# Side-chain swaps in a minibinder against a PIN family toxin

This site asks a binder to handle several kinds of chemistry at close quarters. Aromatic side chains lie near a charged lysine, small polar residues and glycine-containing loops that offer little besides backbone. A partner has to fit against the nonpolar surface while making up for the water it displaces from the polar groups.

The target is a putative toxin-antitoxin system toxin component of the PIN family, and the binder is an 85-residue minibinder. All structures and binding effects described here come from computation, and none has been measured in a laboratory.

Target sequence: MRVVLDTNLLVSAFVFPGGPPESVYRRVLDGSLTLIVSRPLLAELGRVLTGKFGWEASYAEEVLAQLLRVGDLVEPQQRVDDVHDDPADNRVLEAAAEGDADMIVSGDRHLRRLGSWRGVPVLDPAAFLDELT

Starting binder sequence: NNNPGENVTLEDFFMRIAEIADRRPELDVEGIADVFRDAYERYAGWGGDASLEELERVKRELLADPRVTDIQKEALERFVREVAQ

Predicted starting complex, target first:
């Protein structure tokens, strides 16, 4: 199963361990999921970890390097502008399209409100884990 | 159906914020309250118990915790008042 994880889910997995976001990420690490990544999404993650959450740059870089090792890096060729309230959500959607995502996992209200996008379902982390088990 | 998130509490989230605030000494009371708000919204988005009753309970626990600094306690009180309105 090929998934895109939004930036806020990944932040939650690394900053607030022990919850559904970390459990989703562990399924990437154990090989149950193929994580789709893109340079814009990785750049956003790095900015949030070091800015809002005060991580040292070297530690954030280690996490980004891990994501590059375990993820399938795609280069979106078409910009998406379907979400106007949060341009960062469009980076999730364009990665999903380029990477042939089976699912988008996000707790973000704007993405969740879509329900699905171009036939790709959007689930929150808890709901996604329930469907796996 | 075992959901790993069922073992994580709002108190666990808020103690993480105290640790984050220690790494960001430039934050004032408002800045720390914003980080508490972000953690609360993430916890609620996970389906955690984000009721006002639980929030008030966790506030009382953190206000009594010697690891939580005075500025962090003030920020938490401000955030909880915001939610209670």
């Amino acid at each position: 199963m090929r998934v895109v994880l939004d930036t806020n889910l990944l932040v939650s997995a690394f900053v607030f361990p022990g919850g559904p976001p970390e459990s989703v990420y562990r399924r990437v690490l154990d090989g149950s999921l193929t994580l789709i990544v893109s340079r814009p999404l990785l750049a956003e993650l790095g900015r949030v970890l070091t800015g809002k959450f005060g991580w040292e740059a070297s530690y954030a870089e280690e996490v980004l390097a891990q994501l590059l090792r375990v993820g399938d890096l795609v280069e979106p060729q078409q910009r998406v502008d379907d979400v106007h309230d949060d341009p960062a959500d469009n980076r999730v959607l364009e990665a999903a399209a380029e990477g042939d995502a089976d699912m988008i996992v996000s707790g973000d209200r704007h993405l969740r409100r879509l329900g699905s996008w171009r036939g790709v379902p959007v689930l929150d982390p808890a709901a996604f884990l329930d469907e796996l088990t | 159906n075992n959901n790993p998130g069922e073992n994580v509490t709002l108190e666990d989230f808020f103690m993480r914020i105290a640790e984050i605030a220690d790494r960001r000494p430039e934050l004032d009371v408002e800045g720390i309250a914003d980080v508490f708000r972000d953690a609360y919204e993430r916890y609620a988005g996970w389906g955690g118990d984000a009721s006002l009753e639980e929030l008030e309970r966790v506030k009382r626990e953190l206000l009594a915790d010697p690891r939580v600094t005075d500025i962090q306690k003030e920020a938490l009180e401000r955030f909880v008042r915001e939610v209670a309105q």

Each trial makes one swap in the best design so far and is compared with that design.

## Trial 1: R42→T

The swap R42→T, in helix 2 of the binder, is disfavored by the calculation. In the starting design, the arginine hydrogen-bonds to target N8, including its backbone, and to S12, while lying against N8, V11 and F16. The threonine variant cannot be placed reliably on the target, so its contacts are unknown. A short, branched side chain probably lacks the reach to serve this mixed polar and nonpolar patch. R42 stays.

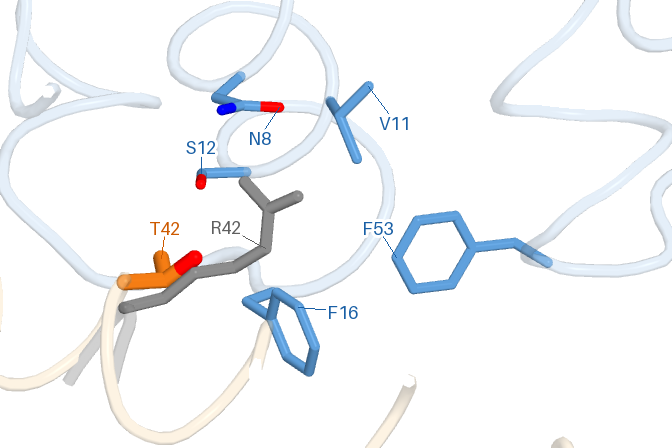
R42→T with target N8, V11, S12, F16 and F53, with the old side chain in gray, the new one in orange and target residues in blue. Each close-up shows one of several predicted models, with close polar atoms joined by dashes; the text goes by what most predictions agree on, which may be fewer bonds.

## Trial 2: W46→M

With W46→M, a turn further along helix 2, predicted affinity decreases. The tryptophan covers target S12, F16, G19, P20 and P21. No dependable bound structure emerges for methionine, but a reasonable inference is that a thin, flexible chain cannot replace a broad ring laid over glycine and proline, even though both side chains are hydrophobic. The binder keeps W46.

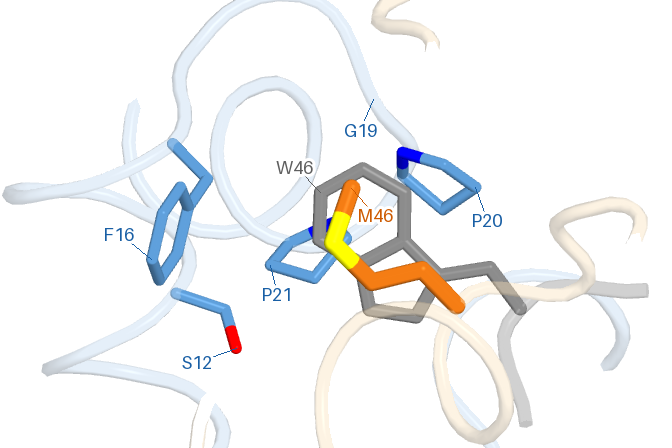
W46→M beside target S12, F16, G19, P20 and P21.

## Trial 3: A39→Q

The A39→Q variant is predicted to bind more weakly. This helix 2 alanine sets its methyl group against target F16. Glutamine is longer and polar, so it may crowd the ring or bury an amide without a partner, although the variant's position on the target is too uncertain to tell. The starting design remains the best design so far.

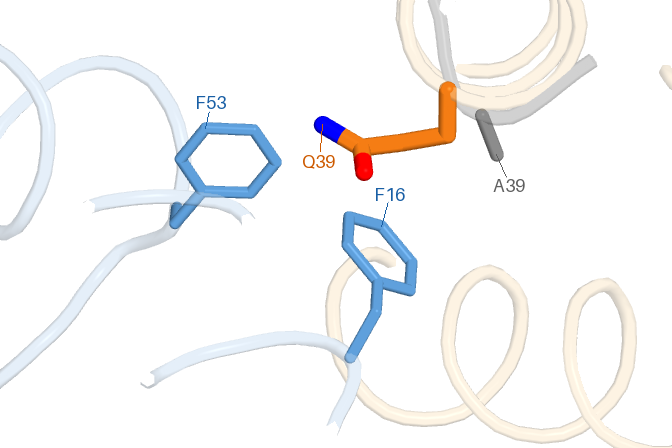
A39→Q, with the variant laid onto the earlier design's pose, near target F16 and F53.

## Trial 4: E6→L

With E6→L, in the binder's N-terminal loop, predicted affinity increases. The glutamate has no lasting contact with the target, whereas leucine grazes target G18, G19 and P20. Next door, binder N7 gains a backbone-to-backbone hydrogen bond with target G18. A nonpolar residue may let the two loops approach without the cost of stripping water from a charge. L6 is carried forward.

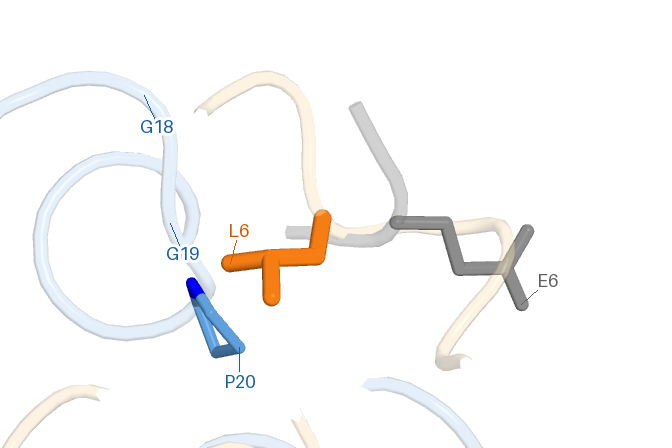
E6→L alongside target G18, G19 and P20.

## Trial 5: F13→Y

F13→Y, in helix 1, leaves the modelled interaction about the same. Both rings rest on target F16, and the tyrosine hydroxyl picks up no hydrogen bond to the target. The added polar group appears to be tolerated without contributing, and the swap is not adopted.

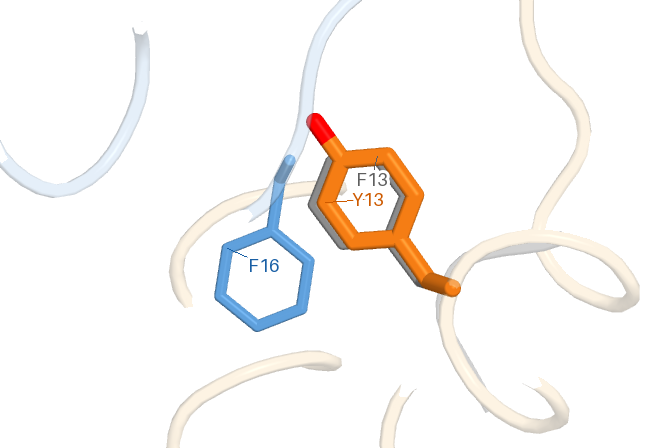
F13→Y next to target F16.

## Trial 6: D12→E

Predicted affinity is essentially unchanged by D12→E. Neither acid holds a contact with the target from this helix 1 position, and the charge is conserved. Elsewhere, binder R24 comes to lie against target F53, while binder R16 and D38 lose their packing against target F16 and K52, respectively. These shifts have no evident net effect, so D12 stays.

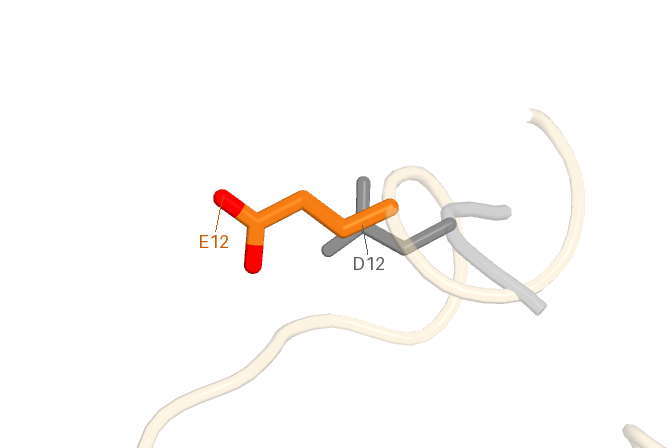
D12→E, with no target residue close enough to be drawn.

## Trial 7: D38→T

D38→T is expected to reduce affinity sharply. From helix 2, the aspartate lies against target K52 and forms a salt bridge with it. The calculation finds no trustworthy arrangement for the threonine variant. Threonine can hydrogen-bond but carries no charge, so the likely cost is the loss of a well-placed counterion for the lysine. D38 is retained.

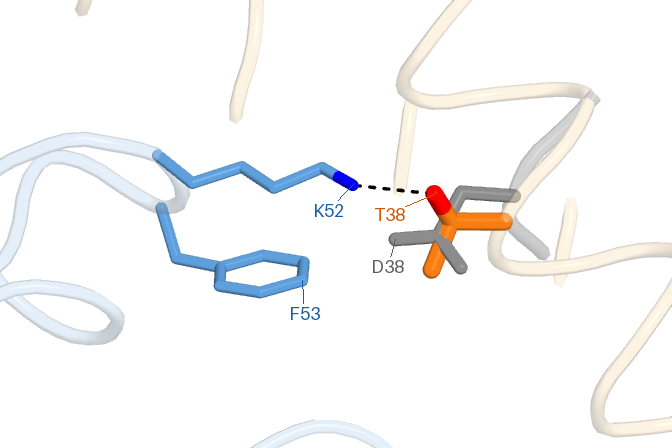
D38→T with target K52 and F53.

## Trial 8: F13→M

The modelled interaction gets much stronger with F13→M. Methionine sits against target F16 just as phenylalanine does, so the contacts alone do not explain the gain. One possibility is that a flexible thioether chain molds itself to the target ring more closely than a rigid aromatic side chain can from this position. M13 joins L6 in the best design so far.

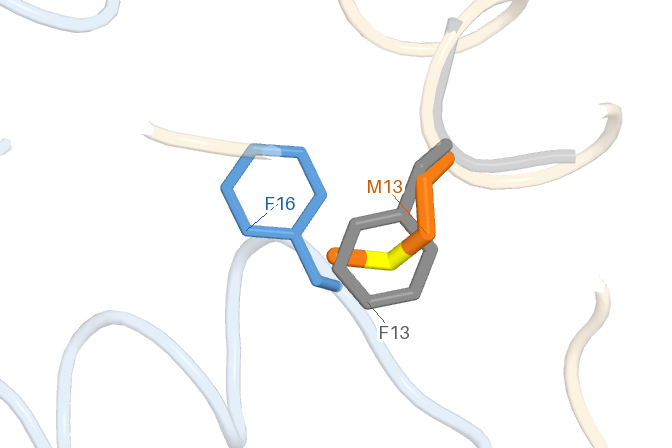
F13→M beside target F16.

## Trial 9: R23→A

The R23→A variant is predicted to bind about as tightly as the best design so far. At the end of helix 1, the arginine hydrogen-bonds to the backbone of target F53 and leans on G54, while alanine only brushes G54. The hydrogen bond seems to be worth little, perhaps because water can satisfy the same backbone group. The swap is not carried forward.

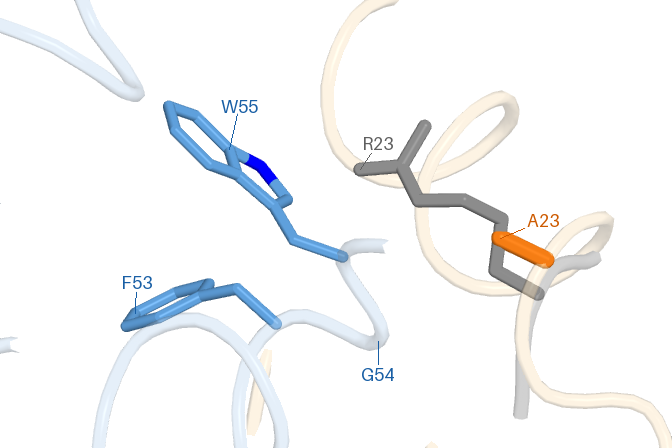
R23→A near target F53, G54 and W55.

## Trial 10: D38→Y

The calculation strongly disfavors D38→Y. Tyrosine gives up the salt bridge to target K52, and instead hydrogen-bonds to target N8 and touches N8, V11, F16, K52 and F53. Binder D34 now pairs with the lysine. Meanwhile, binder R42 loses a hydrogen bond to target N8, binder R23 loses its bond to the target F53 backbone, and binder R24 stops resting on target K52.

Touching more of the target evidently does not repay these losses. Taken with the threonine result, this suggests that the negative charge matters at position 38 itself, and that a neighboring acid is not enough. D38 stays.

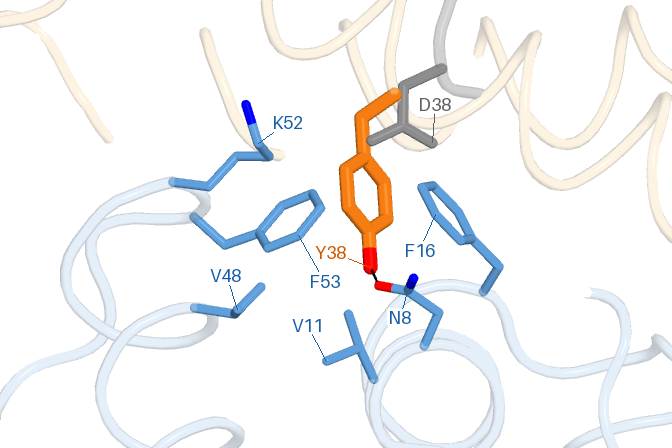
D38→Y among target N8, V11, F16, V48, K52 and F53.

## Trial 11: V35→L

V35→L is expected to enhance affinity greatly. Valine makes no persistent contact from this helix 2 position, but leucine, longer by one carbon, reaches target K52. Lysine has a hydrocarbon stem beneath its charged tip, so it can take a nonpolar neighbor as well as an acidic partner. Leucine also suits a helix better than β-branched valine, which may contribute. The best design so far now carries E6→L/F13→M/V35→L.

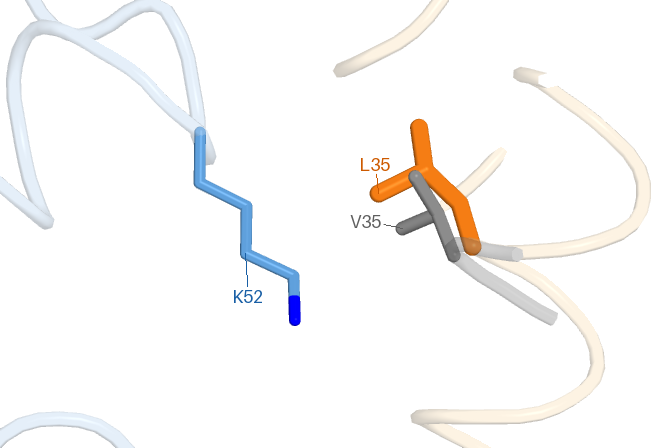
V35→L next to target K52.

## Trial 12: L6→K

With L6→K, the modelled interaction gets weaker. Leucine's light touch on target G18, G19 and P20 disappears, and lysine finds no stable partner. Binder V8, L35 and R42 gain packing against target G19, F53 and N8, respectively, and R42 is no longer close to the like charge of target K52. Against that, packing is lost between binder R24 and target K52, and between binder W46 and target F16.

These scattered changes are hard to weigh, but the result fits a preference for a nonpolar residue beside this uncharged stretch of the target. L6 is kept.

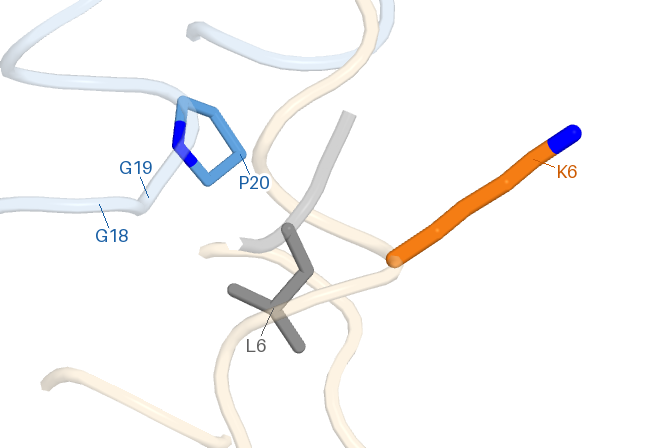
L6→K with target G18, G19 and P20.

## Trial 13: R16→E

R16→E makes little difference to predicted affinity, despite reversing a charge in helix 1. Arginine donates a hydrogen bond to the backbone of target V15 and lies along target F16. Glutamate loses the hydrogen bond but keeps the packing, which suggests that the methylene stem common to both is the useful part. Binder R16 remains in place.

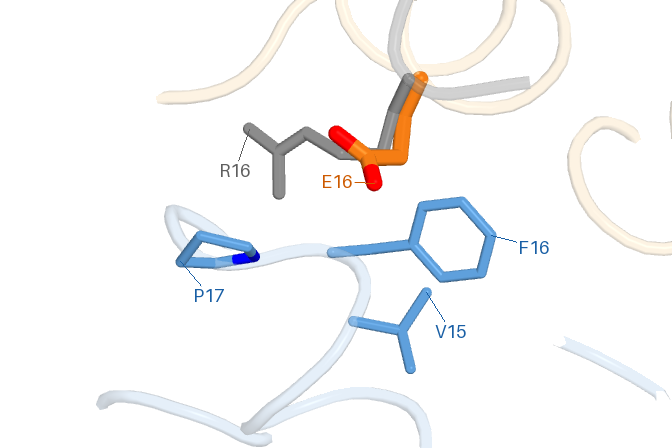
R16→E beside target V15, F16 and P17.

## Trial 14: L6→E

L6→E restores the starting residue, and predicted affinity decreases. Glutamate does not maintain leucine's glancing contact with target G18, G19 and P20, and a new backbone-to-backbone hydrogen bond between binder V8 and target G18 does not compensate. Since both an acid and a base fall behind leucine, nonpolar character seems to matter here more than the sign of a charge. The design keeps L6.

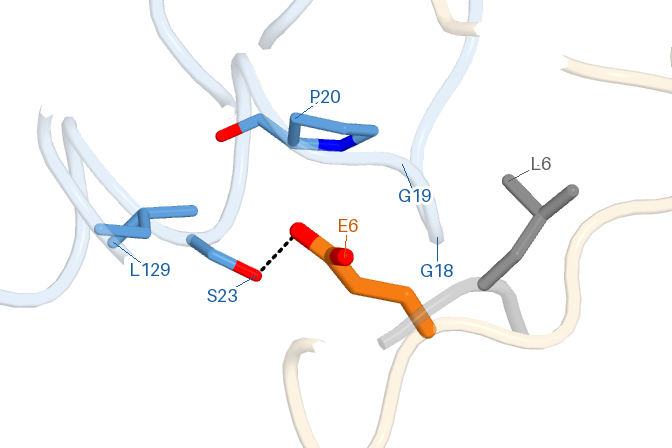
L6→E with target G18, G19, P20, S23 and L129.

## Trial 15: M13→W

The M13→W variant is predicted to bind far more weakly. Like methionine, tryptophan meets target F16, and it adds a hydrogen bond to the backbone of target P17. Binder R42 also ceases to sit near the like charge of target K52, but binder W46 loses its contact with target F16. The bulky indole may disturb the way neighboring side chains close around that ring. This reading agrees with phenylalanine and tyrosine behaving alike and slimmer methionine doing much better. M13 stays.

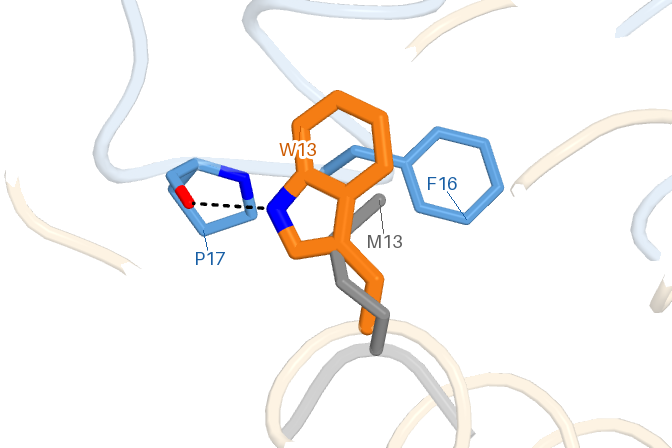
M13→W near target F16 and P17.

## Trial 16: P4→A

The calculation is indifferent to P4→A. Although this N-terminal loop proline touches target S23 in the starting design, it has no consistent target contact in the best design so far, and neither does alanine. Proline's rigid ring appears dispensable here, but the swap offers no advantage and is left out.

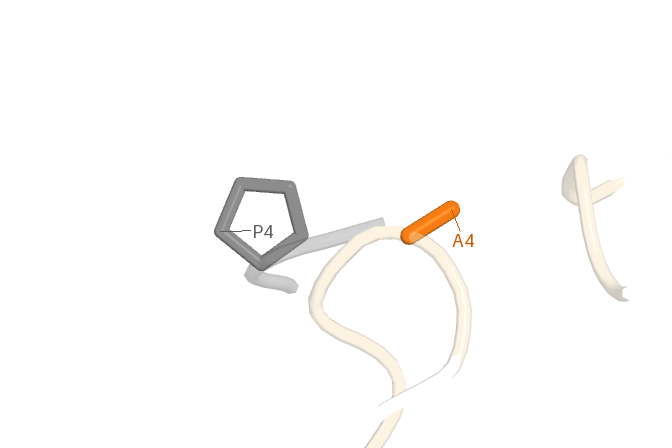
P4→A, with the old binder laid onto the new pose and no target residue close enough to be drawn.

## Trial 17: R23→F

R23→F is disfavored by the calculation. In the best design so far, the arginine hydrogen-bonds to the backbone of target G54, whereas phenylalanine settles against nothing on the target. Binder R24 also loses its packing with target K52, as does binder W46 with target F16. Because alanine is tolerated here in an earlier design, the penalty more plausibly comes from introducing a bulky ring than from removing the arginine. R23 is retained.

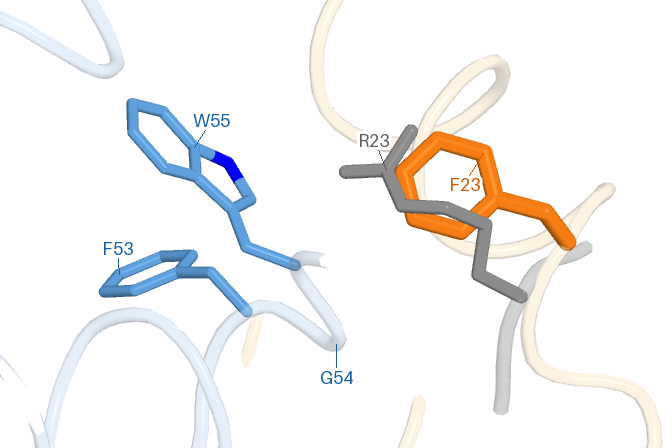
R23→F beside target F53, G54 and W55.

## The best design overall

The highest-ranked design carries E6→L/F13→M/V35→L. It is predicted to bind much more tightly than the starting design, and its interface is modelled with confidence.

Final binder sequence: NNNPGLNVTLEDMFMRIAEIADRRPELDVEGIADLFRDAYERYAGWGGDASLEELERVKRELLADPRVTDIQKEALERFVREVAQ

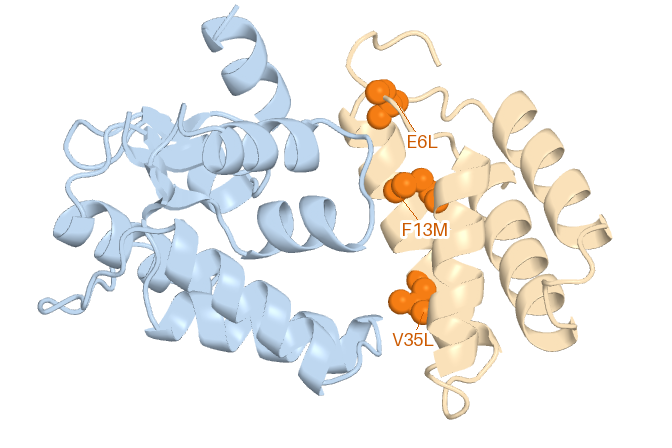
The whole final complex, with the target in pale blue, the binder in pale orange and the side chains that differ from the start as orange spheres.

## What this target wants from a binder

The predictions favor a close-fitting enclosure around target F16, built from binder M13, R16, I17, A39, R42 and W46. Among the residues tried, they prefer flexible methionine at 13, small alanine at 39 and broad tryptophan at 46. At 42 they prefer arginine, which also reaches target N8 and S12 with hydrogen bonds.

At target K52, the favored combination is an acid at binder position 38 for the charge and leucine at 35 for packing. Nearby, binder I20 covers target F53 and binder R24 hydrogen-bonds to the backbone of target G51 and K52, though no swap tests either position. Along the target's glycine-rich loop, the calculation favors nonpolar leucine at binder position 6, accompanied by a backbone hydrogen bond between binder N7 and target G18.

The predictions argue against removing the binder's charge at 38, shortening 42 or 46, enlarging 39, placing a charge at 6, or putting an aromatic ring at 13 or 23. Binder positions 4, 12 and 16 tolerate the swaps tried, and 23 accepts alanine. An added hydrogen bond or a wider footprint does not by itself raise predicted affinity, particularly when neighboring contacts are lost along the way.